# Editing an antibody against an Alteromonas plasmid stabilization protein

Our target is a plasmid stabilization protein from Alteromonas: MSNLTSYLLSKDAENDIREVVRYTLKNWGEKQVKLYRSALRNQFDKIGTNEVVCKYYSKTLPSVKFTIVKEHFIFYISPPNEKPIIIAVLHKSRDMVRHLSSRSKGTLY

Our starting antibody Fv, with heavy (HC) and light (LC) chains each numbered sequentially: VH: EVQLVESGGGLVQPGGSLRLSCAASGFLLELYVIHWVRQSPGKGLEWVARIGTIMDVIRYADSVKGRFTISADTSKNTAYLQMNSLRAEDTAIYYCSREGGSYTLGLAYWGQGTLVTVSS VL: DIQMTQSPILLSASVGDRVTITCRASQDISNILAWYQQRTNGSPRLLIYSASTLQSGVPSRFSGSRSGTDFTLTISSLQPEDIADYYCQQNFTLLSTFGAGTKVEIK

Backbone model:
């Protein structure tokens, strides 16, 4: 059965993860890719079950929460009575406000 | 060079099953989103399904949900469309396509298609 | 589901004409709209993505624009090789959808 998760993943977040995997594969190999994907999936599941200690990111984006895995921030929103939506997975060195503000919130079920 | 080659089309009875393959070369299938798109004779394009293997993000058009299954074997660099409970309206050329790359959501690469005919 | 309403269904024009094809999305899709060309017996070819970005290798006479949920493909000077069917596609949601298509022919 496909895609029975406790969370939703936006198109932008899926692309972010793909870039993380490409970079990790190029620089660290397949073993590290597997570890990183597993770590991301575990954290997404925790977001989906409301098991993370979250922080709110910015007054300019008041609904955006985040948590951290390794060198990346995971950004998400939690609509009332709906699955949380992962909207970004961005490296710690990036300008988070600019990247998040320019983003499409593309996944709508 | 990026290539997608569909195969497995043919003639099948209503209620039958068929498995389509989309063999990818020139890129690692696991790093891209693959779509199936079909086109009935003389008709327009209809989106069927998508798979992103990084996080196993799979979706189906309502017209095929519950009957079709998209999958991928990354060791063979090949995507599949398992079609069950086939109906006459599933008769079409089936294309596989790949999204363009990082943050490019257009379908930039297409195979030549494989014909599926559902007829008694 | 997001419906993509494409018009016209059939467009007859002369070589050199400026032609315009439109798509309207039933809800906001940001700029996540693509245009495709399909010649007789050919596979679809991506022309425009992100509403207005020209795909590599596509002639500059093709352009795209957006106003809200209304999207436009323009061919500034129709050429004989532009005889084809044209489709818009939203890929904003995970349930992607195409417009019904526009046949472009030379009169």
């Amino acid at each position: 059965m496909s895609n029975l998760t406790s969370y939703l993943l936006s198109k932008d977040a899926e692309n972010d993860i793909r870039e993380v995997v490409r970079y990790t594969l190029k620089n660290w190999g397949e073993k590290q890719v597997k570890l990183y994907r597993s770590a991301l999936r575990n954290q997404f599941d925790k977001i989906g079950t409301n098991e993370v200690v979250c922080k709110y990111y910015s007054k300019t984006l008041p609904s955006v929460k985040f948590t951290i895995v390794k060198e990346h921030f995971i950004f998400y929103i939690s609509p009332p009575n709906e699955k949380p939506i992962i909207i970004a997975v961005l490296h710690k060195s990036r300008d988070m406000v600019r990247h998040l503000s320019s983003r499409s919130k593309g996944t709508l079920y | 060079e990026v290539q997608l080659v569909e195969s497995g089309g043919g003639l099948v009875q209503p209620g039958g099953s068929l498995r389509l393959s989309c063999a990818a070369s020139g890129f690692l299938l696991e790093l891209y989103v693959i779509h199936w798109v079909r086109q009935s004779p003389g008709k327009g394009l209809e989106w069927v399904a998508r798979i992103g293997t990084i996080m196993d993000v799979i979706r189906y058009a309502d017209s095929v949900k519950g009957r079709f299954t998209i999958s991928a074997d990354t060791s063979k660099n090949t995507a599949y469309l398992q079609m069950n409970s086939l109906r006459a309206e599933d008769t079409a050329i089936y294309y596989c396509s790949r999204e363009g790359g990082s943050y490019t959501l257009g379908l930039a690469y297409w195979g030549q298609g494989t014909l599926v005919t559902v007829s008694s | 589901d997001i419906q993509m309403t494409q018009s016209p269904i059939l467009l007859s024009a002369s070589v050199g004409d400026r032609v315009t094809i439109t798509c309207r999305a039933s809800q906001d899709i940001s700029n996540i709209l693509a245009w495709y060309q399909q010649r007789t017996n050919g596979s679809p070819r991506l022309l425009i993505y992100s509403a207005s970005t020209l795909q590599s290798g596509v002639p500059s006479r093709f352009s795209g624009s957006r106003s809200g949920t209304d999207f436009t493909l323009t061919i500034s000077s129709l050429q004989p090789e532009d005889i084809a069917d044209y489709y818009c596609q939203q890929n904003f949601t995970l349930l992607s959808t195409f417009g019904a298509g526009t046949k472009v022919e030379i009169k």

Every structure and outcome we discuss is a prediction, and none rests on a binding measurement.

## HC Glu30Tyr

We begin in CDR-H1 with HC Glu30Tyr, which is expected to enhance affinity. The glutamate has no lasting contact with the target, whereas the tyrosine brushes target Val21, Leu25 and Val33. The touch is light, but an aromatic ring plausibly suits that hydrophobic patch better than a carboxylate. This mutant becomes the template, the best design so far, on which we build.

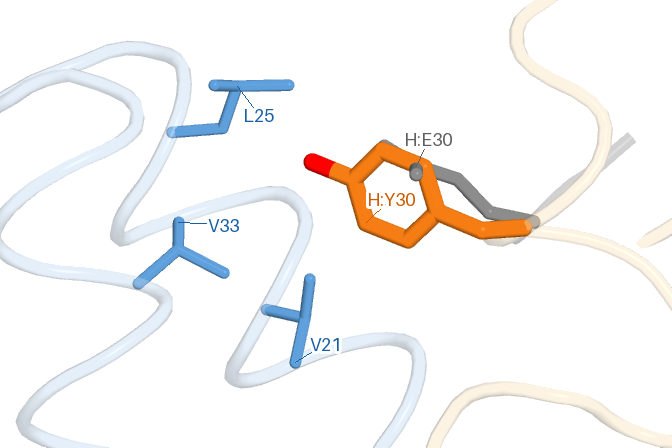
HC Glu30Tyr, with the old side chain gray, the new one orange, and target Val21, Leu25 and Val33 blue. These views use one predicted model apiece and draw its polar contacts as dashes; only those that persist from model to model count as bonds in the text.

## HC Tyr32Trp/Ile54Gln

HC Tyr32Trp/Ile54Gln is predicted to bind far worse. In the template, HC Tyr32 in CDR-H1 only grazes target Arg18, while HC Ile54 in CDR-H2 rests against target Arg18 and Val21. The mutant cannot be placed reliably on the target, so we have no new contacts to read. The bulkier ring, the polar glutamine or both could be responsible, and we keep neither.

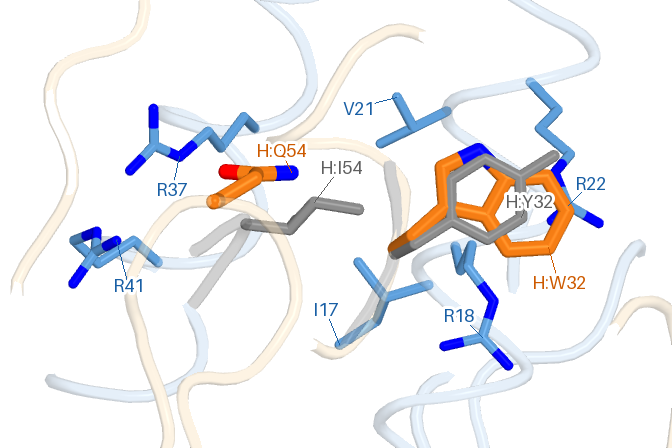
HC Tyr32Trp/Ile54Gln laid onto the template's pose, with target Ile17, Arg18, Val21, Arg22, Arg37 and Arg41.

## HC Ile54Val/Leu105Tyr

HC Ile54Val/Leu105Tyr is predicted to boost binding. The smaller valine stays against target Arg18 and Val21 and now meets Ile17 too. In CDR-H3, HC Leu105 simply lies against target Lys11. Tyrosine preserves that packing and adds hydrogen bonds to the target's Lys11 backbone and Asp12. Those bonds make a tempting explanation, but the edits arrive together and we cannot divide the credit. Both enter the template.

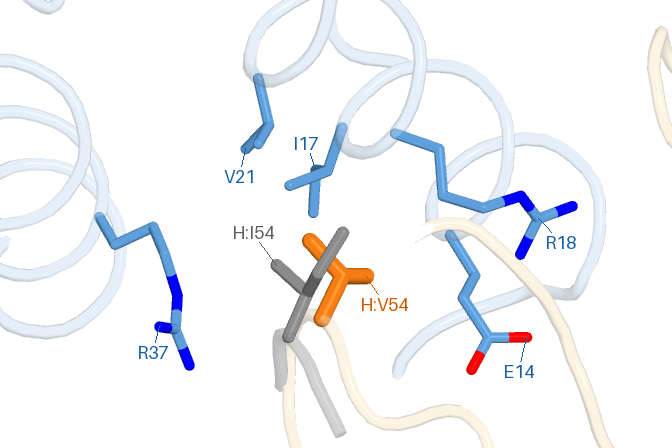
HC Ile54Val with target Glu14, Ile17, Arg18, Val21 and Arg37.

## HC Tyr32Phe/Arg50Gln

Now take HC Tyr32Phe/Arg50Gln, which is predicted to be harmless but no help. Lacking the hydroxyl, phenylalanine loses the hydrogen bond to target Arg22. In CDR-H2, glutamine gives up a salt bridge to target Glu14, but also removes a positive charge near target Lys11. HC Arg59 takes over the bridge, which may help balance the exchange. The template stands.

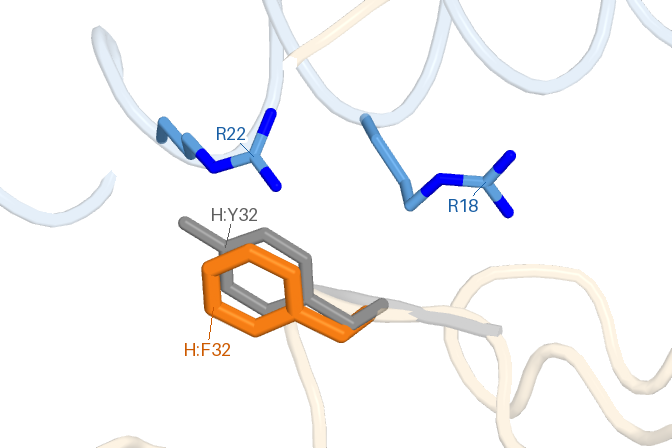
HC Tyr32Phe with target Arg18 and Arg22.

## HC Tyr105Arg/LC Leu94Ile

The pair HC Tyr105Arg/LC Leu94Ile is expected to reduce affinity. Arginine still lies against target Lys11 and forms a salt bridge with Asp12, but the hydrogen bond to the Lys11 backbone disappears. In CDR-L3, isoleucine touches target Lys11 and Tyr109 just as leucine does. Suspicion therefore falls on the arginine, although this pair alone cannot settle the matter. We drop both edits.

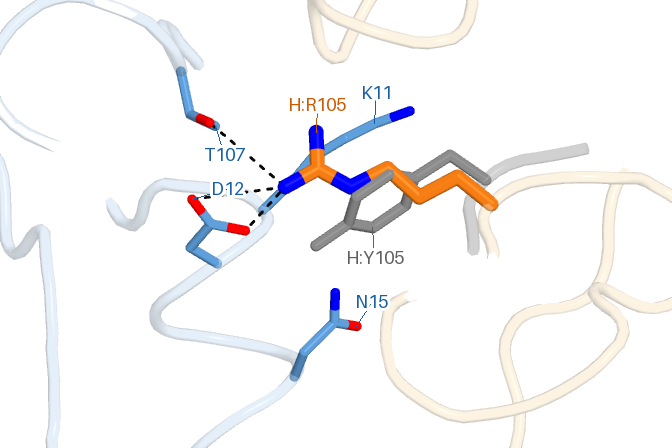
HC Tyr105Arg with target Lys11, Asp12, Asn15 and Thr107.

## HC Ile58Gln

With HC Ile58Gln, predicted binding stays about the same. This CDR-H2 isoleucine skims target Asn3, and the glutamine skims Ser2 instead. Such a marginal position probably has little to gain or lose, and we retain the isoleucine.

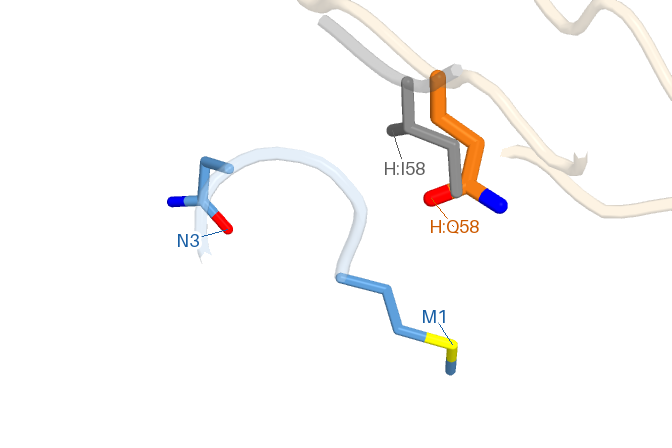
HC Ile58Gln with target Met1 and Asn3.

## LC Leu94Pro

LC Leu94Pro is predicted to be harmless, with no gain. Leucine reaches target Lys11 and Tyr109, while proline holds only Tyr109. Meanwhile, CDR-H3 picks up contacts with target Asn15, Asp16 and Glu19, which may offset the loss. We stay with leucine.

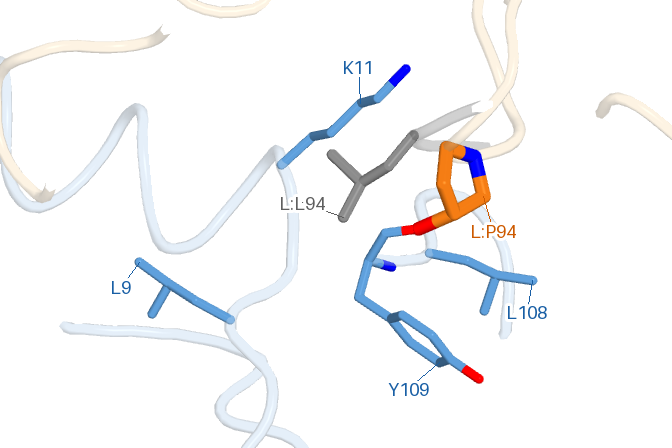
LC Leu94Pro with target Leu9, Lys11, Leu108 and Tyr109.

## HC Met55Gln

Back in CDR-H2, HC Met55Gln is predicted to diminish binding. Methionine nestles among target Leu9, Ile17, Arg41 and Phe44, and glutamine keeps only Leu9 and Ile17. Notice that the two side chains are similar in length. The likely problem is polarity, since an amide gives up favorable interactions with water to enter a largely hydrophobic site. Methionine stays.

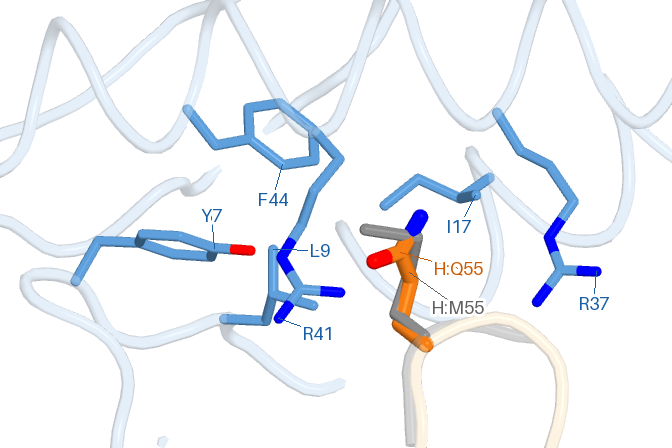
HC Met55Gln with target Tyr7, Leu9, Ile17, Arg37, Arg41 and Phe44.

## HC Leu31Tyr/Gly52Val

HC Leu31Tyr/Gly52Val is predicted to be very harmful. In CDR-H1, leucine leans on target Val21, and tyrosine extends that contact to Arg22 and Leu25. In CDR-H2, glycine scarcely reaches target Glu14, while valine presses against Arg18.

So both positions gain contacts, which hardly explains the result. However, HC Tyr30, Val54 and Val57 lose their packing against target Val21, Ile17 and Glu14, respectively. Perhaps added bulk displaces these neighbors, though we cannot say which edit is responsible. Neither goes forward.

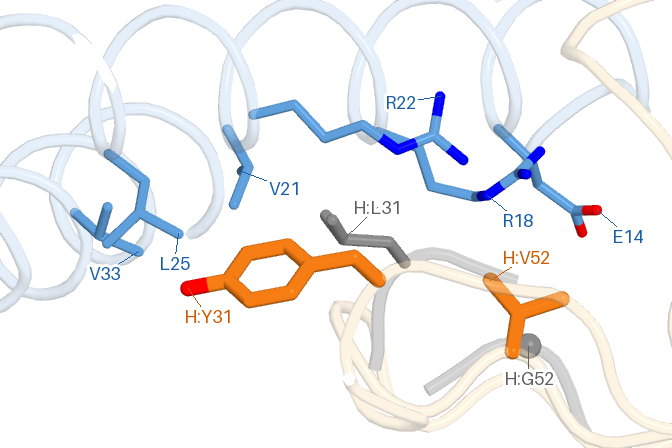
HC Leu31Tyr/Gly52Val with target Glu14, Arg18, Val21, Arg22, Leu25 and Val33.

## HC Tyr32Arg/Arg50Asn

HC Tyr32Arg/Arg50Asn is expected to leave affinity roughly unchanged. You might anticipate a penalty, because a hydrogen bond to target Arg22 gives way to a close approach of like charges, and asparagine abandons the salt bridge to target Glu14. But HC Arg59 again takes up that bridge and also bonds to the backbone of target Leu9, possibly compensating. We keep the existing template.

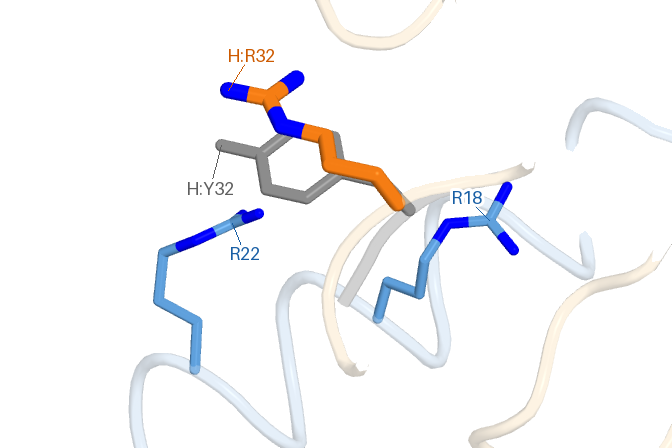
HC Tyr32Arg with target Arg18 and Arg22.

## HC Asp56Thr

For HC Asp56Thr, the predicted effect is neutral. In this template, the CDR-H2 aspartate makes only glancing contact with target Arg41, and threonine finds no steady partner. Little seems to be at stake, and the aspartate remains.

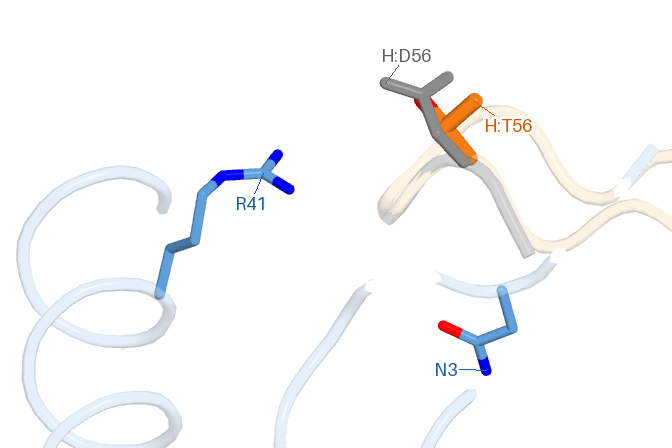
HC Asp56Thr with target Asn3 and Arg41.

## LC Asn91Gly

LC Asn91Gly is predicted to bind about as well as the template. This CDR-L3 asparagine hydrogen-bonds to target Lys11 through both its side chain and its backbone. Glycine preserves the backbone bond, suggesting that the side-chain bond is dispensable. With nothing gained, we leave the edit behind.

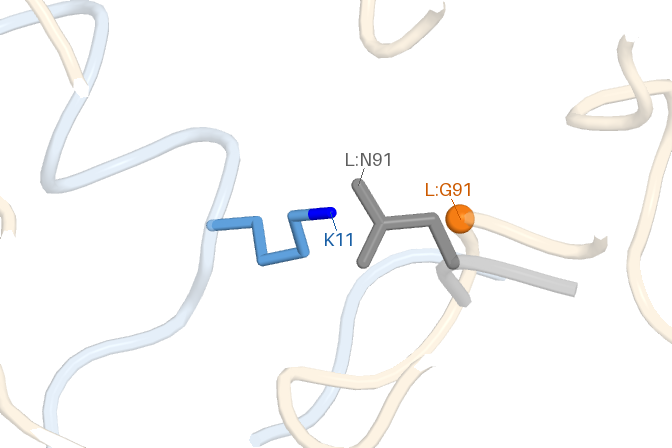
LC Asn91Gly with target Lys11.

## HC Tyr105Arg

On its own, HC Tyr105Arg is expected to reduce affinity sharply. Tyrosine's hydrogen bonds to target Asp12 and the Lys11 backbone vanish. Arginine still lies along Lys11, but now sets its charge near the lysine's and forms no salt bridge with Asp12.

Here we can assign the harm to this edit. Both mutants carrying it lose the tyrosine's bonds, and the less favorable charge arrangement may explain why this one fares worse. Tyrosine stays.

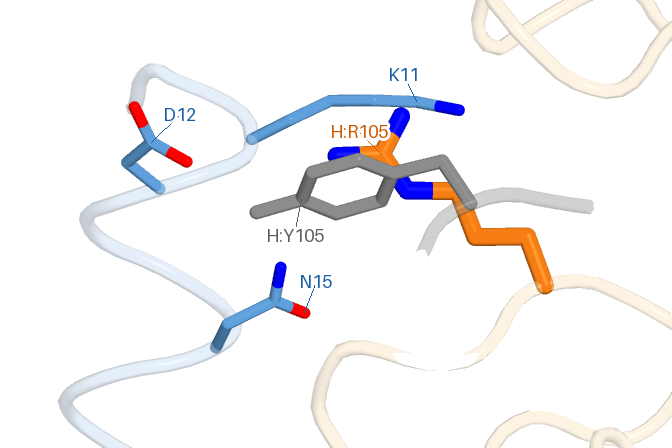
HC Tyr105Arg with target Lys11, Asp12 and Asn15.

## LC Leu94Tyr

LC Leu94Tyr is predicted to bind better. Tyrosine retains leucine's contacts with target Lys11 and Tyr109, reaches Leu108, and hydrogen-bonds to the target backbone at Leu9 and Ser10. The side chains of leucine, isoleucine and proline cannot make such bonds, so a longer reach with a polar tip is the likely advantage. This mutant becomes the template.

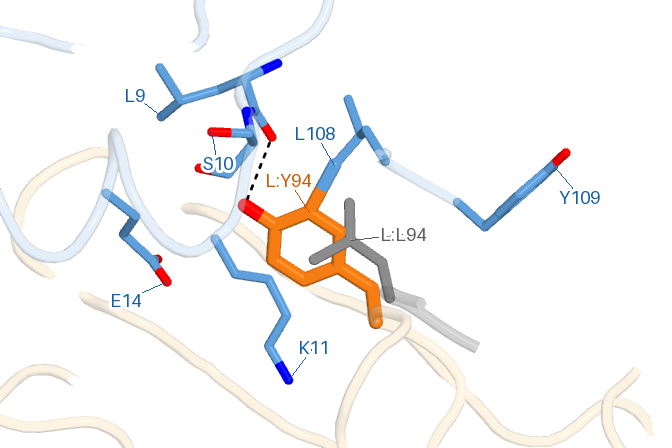
LC Leu94Tyr with target Leu9, Ser10, Lys11, Glu14, Leu108 and Tyr109.

## HC Ser102Gly

HC Ser102Gly makes little difference to predicted binding. The CDR-H3 serine sits against target Asn15 and Glu19 and hydrogen-bonds to the latter, while glycine makes no lasting contact. The contacts do not explain why this loss is tolerated. We keep the serine.

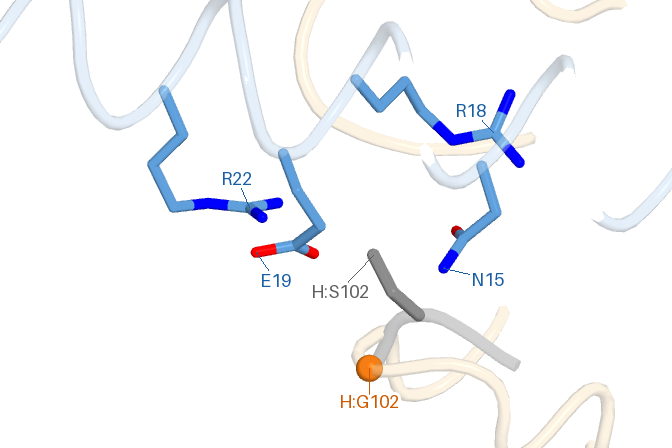
HC Ser102Gly with target Asn15, Arg18, Glu19 and Arg22.

## HC Glu30Tyr/Ile54Val/Leu105Tyr with LC Leu94Tyr

Our best design combines these four edits and is predicted to bind far better than the starting antibody, with a confidently modelled interface.

Here is its sequence: VH: EVQLVESGGGLVQPGGSLRLSCAASGFLLYLYVIHWVRQSPGKGLEWVARIGTVMDVIRYADSVKGRFTISADTSKNTAYLQMNSLRAEDTAIYYCSREGGSYTYGLAYWGQGTLVTVSS VL: DIQMTQSPILLSASVGDRVTITCRASQDISNILAWYQQRTNGSPRLLIYSASTLQSGVPSRFSGSRSGTDFTLTISSLQPEDIADYYCQQNFTYLSTFGAGTKVEIK

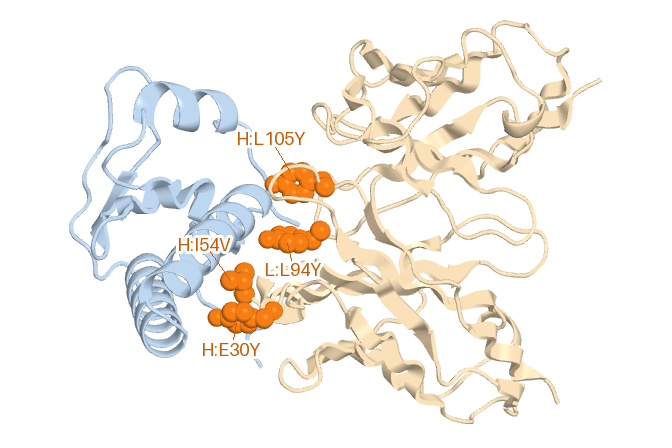
The whole final complex, with the target pale blue, the binder pale orange, and the side chains of HC Tyr30, Val54 and Tyr105 and LC Tyr94 as orange spheres.

So what does this target want from a binder? Around target Lys11, the predictions favor side chains that both pack and hydrogen-bond. HC Tyr105 lies against the lysine and bonds to target Asp12 and Asn15, while LC Tyr94 spans the target's Leu9 and Ser10 backbone and its C-terminal tail. HC Tyr103 engages target Asn15 and Asp16, although no edit tests it.

On the target's hydrophobic surface, the predictions favor nonpolar or aromatic partners: HC Met55 against target Leu9, Ile17 and Phe44, an aliphatic residue such as HC Val54 against target Ile17 and Val21, and HC Tyr30 against target Val21 and Val33. They allow more freedom at HC positions 56, 58 and 102 and LC position 91, and tolerate some paired changes at HC positions 32 and 50.

They argue against arginine at HC position 105, glutamine at HC position 55, and the pairs HC Tyr32Trp/Ile54Gln and HC Leu31Tyr/Gly52Val. Overall, they favor preserving the hydrophobic fit of CDR-H2 and placing tyrosines where both ring and hydroxyl can find partners.